# A nanobody against a YhcG N-terminal domain

A tryptophan, bearing the largest of the aromatic side chains, sits on a helix of this bacterial YhcG N-terminal domain-containing protein. The site around it is mostly helical and ends in a short loop. Here a nanobody is mutated against that site in rounds, each built on and compared with the template, the best design so far. Every structure and binding effect described comes from computation rather than experiment.

Target sequence: MAKKSINILDKDYTRWVKELSTRYRKSQIKAAVKVNSEMLRYYWELGRDIVTKQAESKWGSGFMKNLSRDLKAQISSATCFSPTNILYMKNFYRPI

Starting nanobody: QVQLQESGGGLVQAGGSLRLSCAASGNIDSDYFMGWYRQAPGKEREFVAGIIIGGTLYADSVKGRFTISRDNAKNTVYLQMNSLKPEDTAVYYCAALRPGSPSSYWGQGTQVTVSS

This is the structural model for those sequences.
């Protein structure tokens, strides 16, 4: 039985998680100069990507939980990637 | 619980200005995300501008022309719209997003019409 995330093996998903990690690090650098607005842009862009990539349909019903785990693994210092907060980021782009 | 009411829409000539207001009633904390969204006929609702404590964000199409601001004492969010274009014609909606909640509050919208 595979204990690792199935989504780690999907090339489109894996590439996107790496891109999100890179964007986060860039936002942290800019935030040392421009607080809050750069993180708001990051949250909105993550939400936009979730919607425009149809990520929940493409990667399954466990997507938010898996994304949370994988981003935390990629960026060990980050505390903003709980599944609830990722949903909040999605809602910046398209509120329900 | 929370009610949002937009005002300030109307008919304006291209190049003109309008200021939209979104008055909130009920328990709106200063840590809510407040945003403006717009919907033109036959199109999907799209993000215009948003504000949180210490941060703002604008859609590329309005950056430099629109300014969002918040007066927490009045529980009101404003959208100053300058250099208006016919493409800005839409119903403008205010939304409030509570931290930690999947749901949002919406106003009923205010019509902005920009004539050429």
């Amino acid at each position: 039985m595979a204990k690792k995330s199935i989504n780690i093996l999907d090339k489109d998903y894996t590439r996107w998680v790496k891109e999100l990690s890179t964007r986060y690090r860039k936002s942290q650098i800019k935030a040392a100069v421009k607080v809050n607005s750069e993180m708001l842009r990051y949250y909105w862009e993550l939400g936009r990507d979730i919607v425009t990539k149809q990520a929940e349909s493409k990667w399954g019903s466990g997507f938010m939980k898996n994304l949370s785990r994988d981003l935390k693994a990629q960026i060990s210092s980050a505390t903003c990637f709980s599944p609830t907060n990722i949903l909040y980021m999605k809602n910046f782009y398209r509120p329900i | 619980q929370v009610q949002l009411q937009e005002s300030g829409g109307g008919l304006v000539q291209a190049g003109g200005s309008l200021r939209l207001s979104c008055a909130a009633s009920g328990n709106i904390d200063s840590d809510y995300f407040m945003g403006w969204y717009r919907q033109a006929p036959g199109k999907e609702r799209e993000f215009v501008a948003g504000i949180i404590i210490g941060g703002t964000l604008y859609a590329d199409s309005v950056k430099g022309r629109f300014t969002i601001s918040r007066d927490n004492a009045k529980n009101t969010v404003y959208l100053q719209m300058n250099s208006l274009k016919p493409e800005d014609t839409a119903v403008y909606y205010c939304a409030a997003l509570r931290p930690g909640s999947p749901s949002s509050y919406w106003g009923q919208g205010t019509q902005v019409t920009v004539s050429s």

Numbering is sequential along each chain, and all mutations are in the nanobody. In the starting model, its CDR2 lies along the target helix bearing Ser37, Leu40, Arg41 and Trp44, while CDR3 meets the stretch from Tyr88 to Ile96. Phe33 of CDR1 rests between them, on the target's Leu40 and Phe92. The framework also takes part, with Phe47 against the target's Trp44, and Tyr37 and Trp106 against its Pro95.

## Round 1: G54H+L97Y

G54H+L97Y is predicted to impair binding. In the template, Gly54 of CDR2 only brushes the target, while Leu97 of CDR3 nestles against the target's Asn91, Phe92 and Pro95. A tyrosine may be too bulky there, but the variant cannot be placed reliably, so this is conjecture.

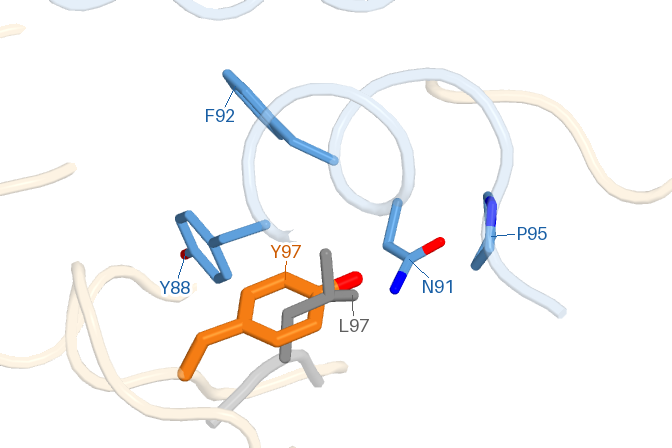
L97Y beside the target's Tyr88, Asn91, Phe92 and Pro95, with the old side chain gray, the new one orange and target residues blue. Only one of the repeated predictions is pictured each time, with dashes for its possible hydrogen bonds; only those that persist from model to model count as bonds in the text.

## Round 2: G50S+T56F+L97Y

For G50S+T56F+L97Y, the predicted effect is strongly negative. Two of the mutations fall in CDR2, where Gly50 grazes the target's Leu40 and the backbone of Thr56 hydrogen-bonds to its Ser37. Again no dependable binding mode emerges. Tyr97 is shared with the previous round, which casts suspicion on it without isolating it.

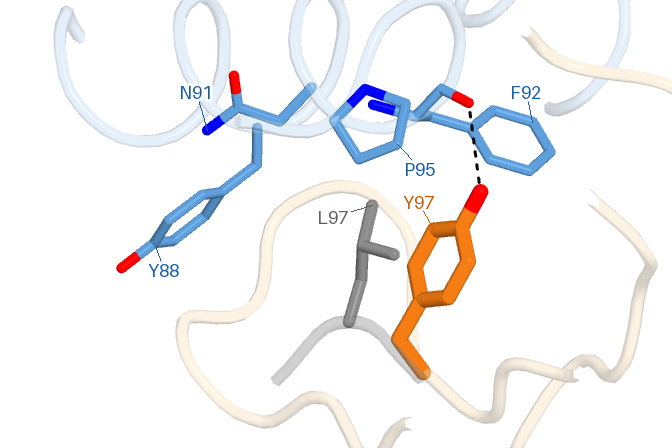
L97Y with the target's Tyr88, Asn91, Phe92 and Pro95.

## Round 3: L97W+P99E+P102F

L97W+P99E+P102F, all in CDR3, is predicted to impair binding. Besides enlarging Leu97, it puts a charge in place of Pro99, which leans on the target's Tyr88, and a ring in place of the peripheral Pro102. Removing two prolines could also loosen the loop, though the modelled complex is too uncertain to tell.

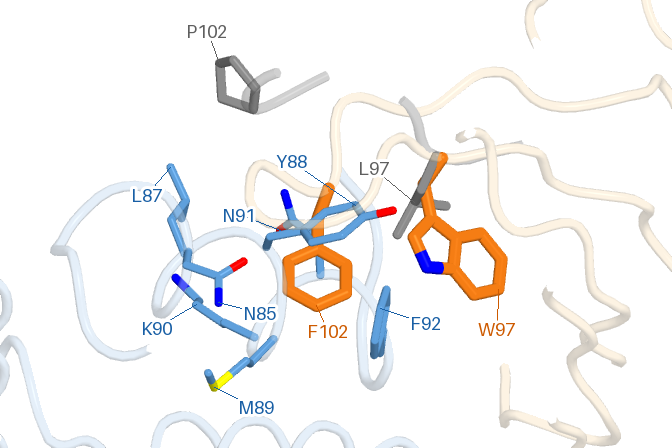
L97W and P102F overlaid on the template's pose, near the target's Asn85, Tyr88, Asn91 and Phe92.

## Round 4: F33E+L57F+P102I

F33E+L57F+P102I has a large negative predicted effect. The nanobody's Phe33 covers the target's Leu40 and Phe92, and its Leu57 fits against the target's Leu40, Arg41 and Trp44. Burying a carboxylate on such a nonpolar surface would be costly, but without a trustworthy model the three mutations cannot be told apart.

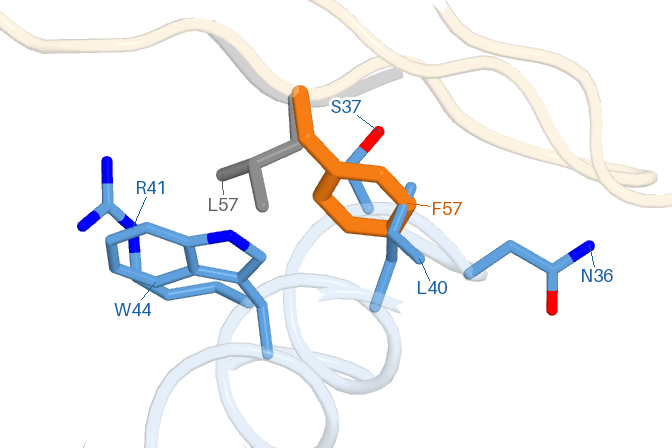
L57F overlaid on the template's pose, among the target's Ser37, Leu40, Arg41 and Trp44.

## Round 5: I53R+G54H+L97M

With I53R+G54H+L97M, the predicted effect is neutral, and the template stays. In CDR2, Arg53 just reaches the target's Asn36, and His54 gains a contact with its Val33. Met97 shifts to the target's Tyr88, away from the leucine's partners. The nanobody's Gly100 gains a backbone hydrogen bond to the target's Asn85, while its Ser104 loses one to the backbone of the target's Ile96. Gains and losses seem to cancel. Since histidine can be accommodated at 54, Tyr97 becomes the likelier cause of the first round's result.

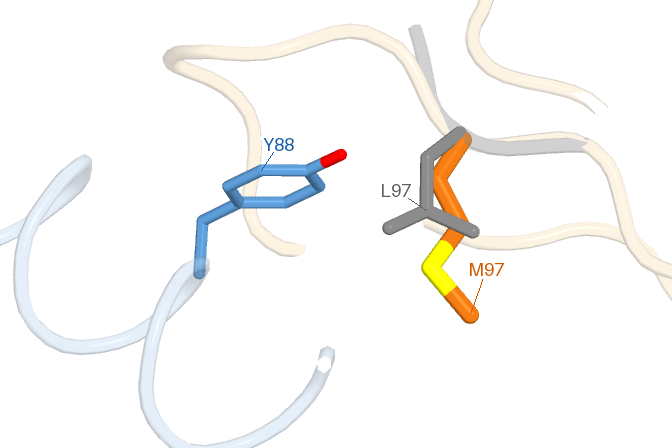
L97M beside the target's Tyr88, with the template overlaid on the variant's pose.

## Round 6: F33L+P99Y+S104D

The predicted effect of F33L+P99Y+S104D is negative. The mutations shrink the nanobody's cover over the target's Leu40 and Phe92, add bulk beside its Tyr88, and replace the serine that bonds to the backbone of its Ile96. Any of these could matter, and the variant's position on the target remains unresolved.

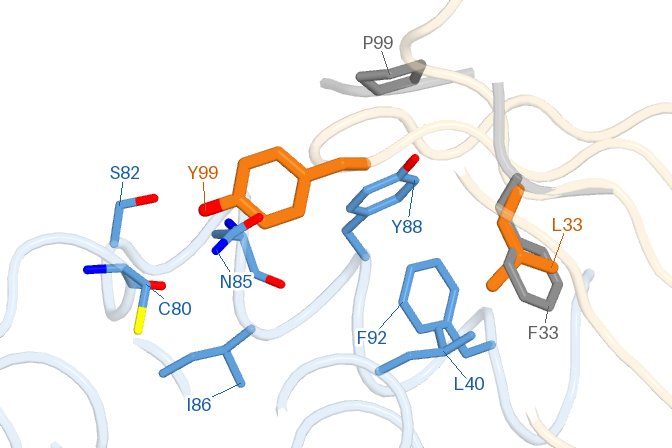
P99Y and F33L overlaid on the template's pose, near the target's Leu40, Asn85, Tyr88 and Phe92.

## Round 7: L57G+L97I

L57G+L97I is predicted to impair binding severely. Glycine at 57 removes the whole side chain that lay on the target's Leu40, Arg41 and Trp44. Isoleucine at 97 keeps leucine's size but branches closer to the backbone. Lost nonpolar contact is a plausible cause, although no credible complex is available to confirm it.

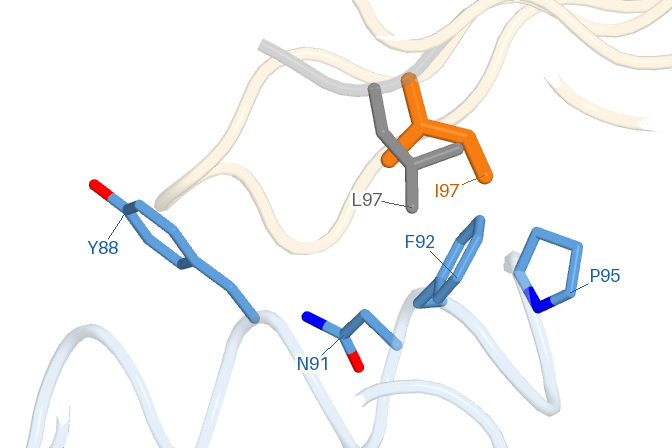
L97I against the target's Tyr88, Asn91, Phe92 and Pro95.

## Round 8: I52S+I53D

I52S+I53D leaves predicted binding essentially unchanged and is not adopted. Ser52 still meets the target's Leu40, as the isoleucine did, and position 53 makes no lasting contact before or after. The bond from the nanobody's Ser104 to the target's Ile96 disappears. In this template, neither CDR2 isoleucine seems essential.

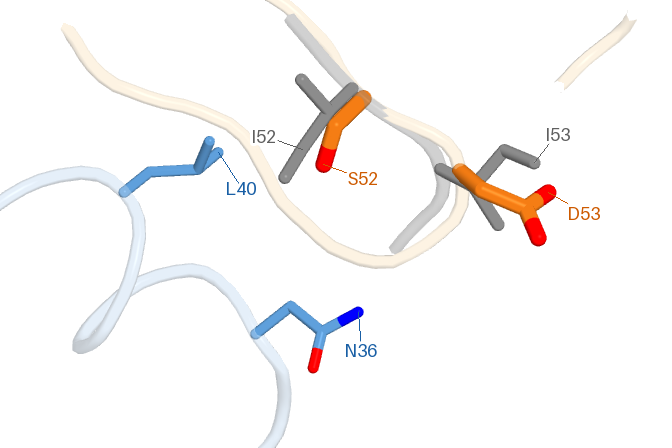
I52S and I53D near the target's Asn36 and Leu40.

## Round 9: G54L+T56Y

G54L+T56Y is predicted to improve binding greatly, and the variant becomes the template. Where glycine hardly reached the helix, Leu54 lies on the target's Val33 and makes a backbone hydrogen bond to its Asn36. Tyr56 keeps the threonine's backbone bond to the target's Ser37 and adds its ring to the cover over Val33.

Shielding this nonpolar side chain from water probably contributes to the gain. It comes despite the loss of the nanobody's Ser104 hydrogen bond and of a salt bridge between its Glu44 and the target's Arg94.

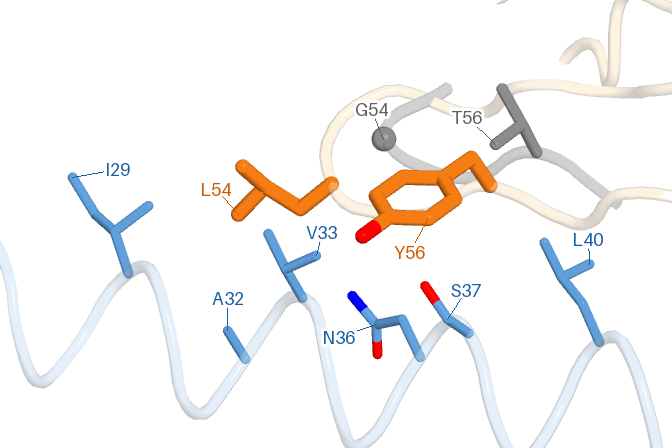
G54L and T56Y along the target's Val33, Asn36, Ser37 and Leu40.

## Round 10: F33W+Y58N+P99R

For F33W+Y58N+P99R, the predicted effect is positive, and all three are carried forward. In the current template, the nanobody's Phe33 rests only on the target's Phe92, whereas the broader indole of Trp33 spans both Leu40 and Phe92. Arg99 lies against the target's Tyr88, as proline did, and Asn58 is as marginal to the target's Arg41 as tyrosine was. The nanobody's Glu44 salt bridge and Ser104 hydrogen bond return. The wider aromatic cover is an attractive explanation, but it is not tested alone.

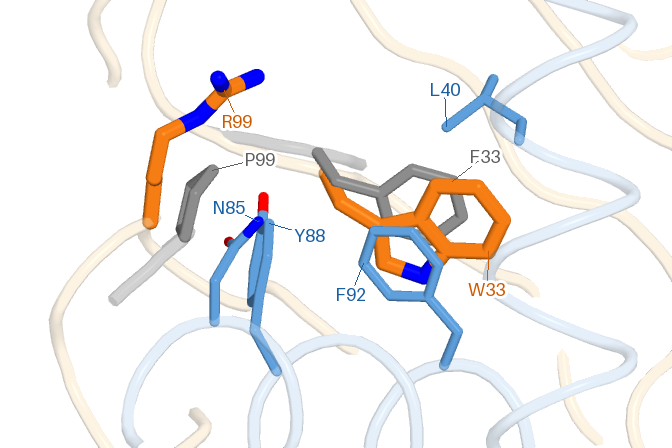
F33W and P99R with the target's Leu40, Asn85, Tyr88 and Phe92.

## Round 11: R98Y+G100L

R98Y+G100L is predicted to impair binding. Arg98 and Gly100 of CDR3 only skim the target's Tyr88 and Thr84, respectively, and their replacements make no stable contact. Such small changes explain little, so the cost may lie in the shape of the loop.

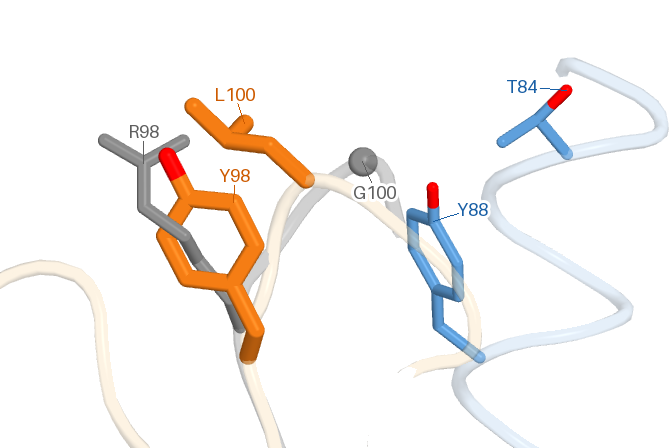
R98Y and G100L near the target's Thr84 and Tyr88.

## Round 12: G55T+L97N

The predicted effect of G55T+L97N is strongly negative. Thr55 presses on the target's Asn36, Ser37 and Leu40, which glycine merely grazed. Meanwhile, its neighbors Leu54 and Tyr56 lose their backbone bonds to that helix, and Leu54 leaves the target's Val33, suggesting that the added side chain displaces CDR2. The polar Asn97 also gives up the leucine's close fit with the target's Asn91, Phe92 and Pro95. A new hydrogen bond from the nanobody's Arg99 to the target's Asn85 does not compensate.

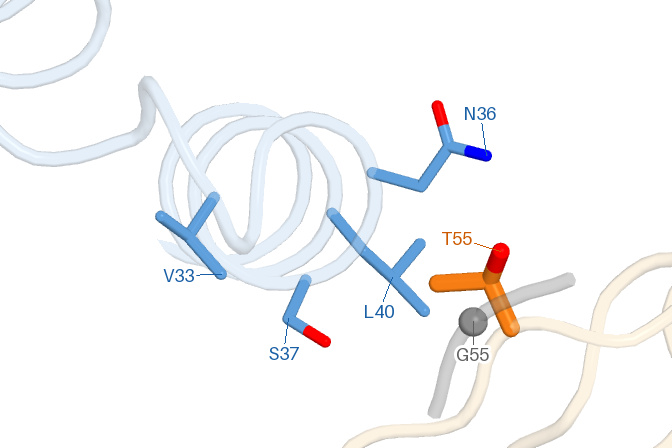
G55T facing the target's Val33, Asn36, Ser37 and Leu40.

## Round 13: L54G+Y56T

L54G+Y56T, which restores two starting residues, is predicted to impair binding sharply. Neither Gly54 nor Thr56 covers the target's Val33, and the backbone bond to its Asn36 goes, although the one to Ser37 survives. Farther away, the nanobody's Leu97 slips off the target's Pro95. The reversal supports the value of the leucine and tyrosine as a pair, without dividing the credit between them.

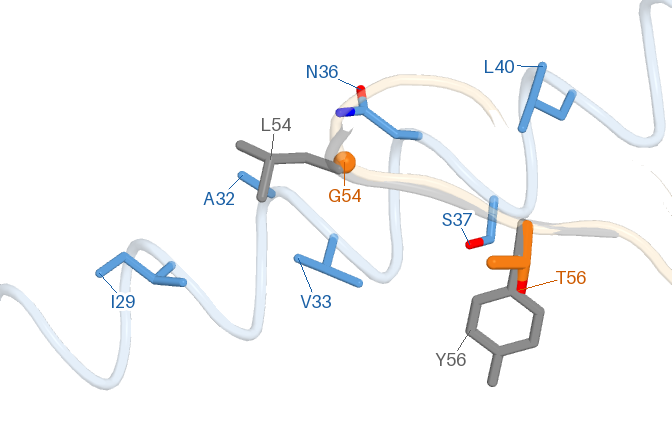
L54G and Y56T along the target's Val33, Asn36, Ser37 and Leu40.

## Round 14: I52L+I53G

I52L+I53G is predicted to improve binding and gives the new template. Leu52 keeps the isoleucine's contact with the target's Leu40 and also reaches its Phe92. Gly53 has no steady partner, though it may let CDR2 settle differently.

The surrounding contacts adjust. The nanobody's Trp33 and Leu97 gain backbone hydrogen bonds to the target's Tyr88, while Leu97 releases the target's Phe92. Leu54 trades its hydrogen bond to the target's Asn36 for close packing against it. A subtle change in shape thus seems to benefit more than one loop.

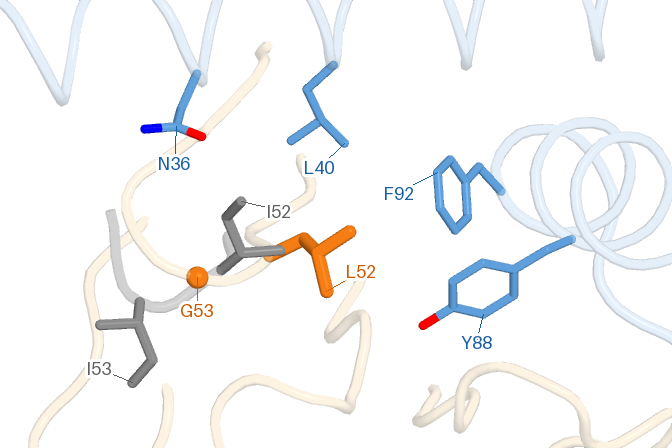
I52L and I53G with the target's Asn36, Leu40, Tyr88 and Phe92.

## Round 15: D31E+L97D

D31E+L97D has a negative predicted effect. In CDR1, Glu31 preserves the aspartate's backbone hydrogen bond to the target's Tyr88. Asp97, however, loses the leucine's own bond to that tyrosine and its snug contact with the target's Asn91 and Pro95. The nanobody's Leu52 also leaves the target's Phe92, and its Arg99 loses a backbone bond to Tyr88. Its Ala95 and Ser104 move onto the target's Pro95 without making up the deficit. A charge at the largely nonpolar position 97 is the probable cause.

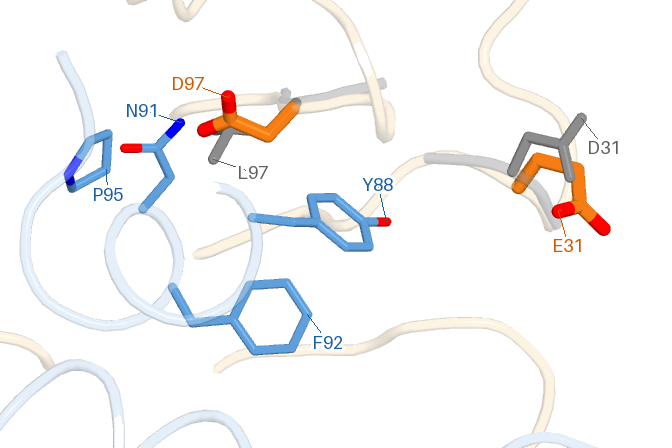
L97D and D31E around the target's Tyr88, Asn91, Phe92 and Pro95.

## Round 16: Y32V+S104I

The predicted effect of Y32V+S104I is negligible, so the template is kept. Position 32 of CDR1 stays at the fringe of the target's Tyr88. Ile104 exchanges the serine's hydrogen bond for nonpolar contact with the target's Pro95 and Ile96, and the nanobody's Leu97 gains packing on the target's Tyr88. This edge of the site appears to accept either kind of interaction.

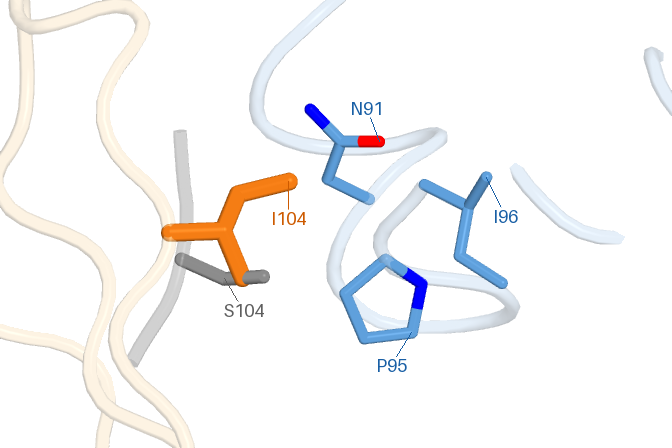
S104I beside the target's Asn91, Pro95 and Ile96.

## Round 17: L52S+R98I

L52S+R98I is predicted to impair binding heavily. Ser52 scarcely reaches the target's Leu40 and misses its Phe92, while Ile98 is as peripheral as the arginine was. The nanobody's Tyr56 comes off the target's Val33, and its Arg99 loses a backbone bond to the target's Tyr88. Its Leu54 and Leu97 find new contacts, with the target's Tyr43 and Tyr88 respectively.

Serine at 52 was tolerated in round 8, so the remodelled interface may have come to depend on the leucine. Alternatively, Arg98 may matter indirectly, since both variants that replace it fare worse.

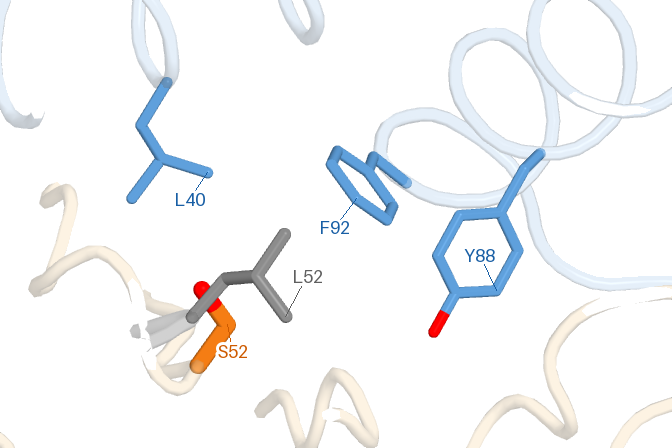
L52S facing the target's Leu40, Tyr88 and Phe92.

## The resulting design

The best design overall is the template from round 14, carrying F33W+I52L+I53G+G54L+T56Y+Y58N+P99R. Its interface is modelled with confidence, and its predicted binding is far better than that of the starting nanobody.

Final nanobody: QVQLQESGGGLVQAGGSLRLSCAASGNIDSDYWMGWYRQAPGKEREFVAGILGLGYLNADSVKGRFTISRDNAKNTVYLQMNSLKPEDTAVYYCAALRRGSPSSYWGQGTQVTVSS

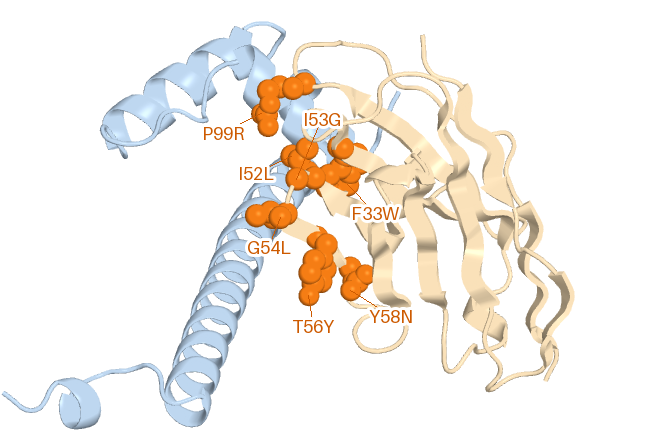
The final complex, with the target pale blue, the nanobody pale orange and the side chains that differ from the start as orange spheres.

## What this target asks of a binder

The predictions favor broad nonpolar cover across the target's helices. In the nanobody, Trp33 and Leu52 share the target's Leu40 and Phe92, while Leu57 and Phe47 cover its Trp44. The best-supported gain comes from pairing Leu54 with Tyr56, which in the final model lie on the target's Asn36 and Val33, respectively.

The target's Tyr88 gathers backbone hydrogen bonds from the nanobody's Asp31, Trp33, Leu97 and Arg99, the last of which also bonds to the target's Asn85. At the target's terminal loop, the framework's Tyr37 and Trp106 rest on Pro95, and its Glu44 pairs with the target's Arg94.

Nanobody position 97 appears to need a medium-sized nonpolar side chain, with leucine retained and methionine tolerated. Variants with an aromatic, polar or beta-branched residue there all fare worse, though always alongside other mutations. With the same caveat, the predictions argue against shrinking positions 33 and 57, adding a side chain at Gly55, replacing Arg98, or putting serine at 52 in the remodelled interface. Positions 32, 53 and 104 appear to allow more freedom.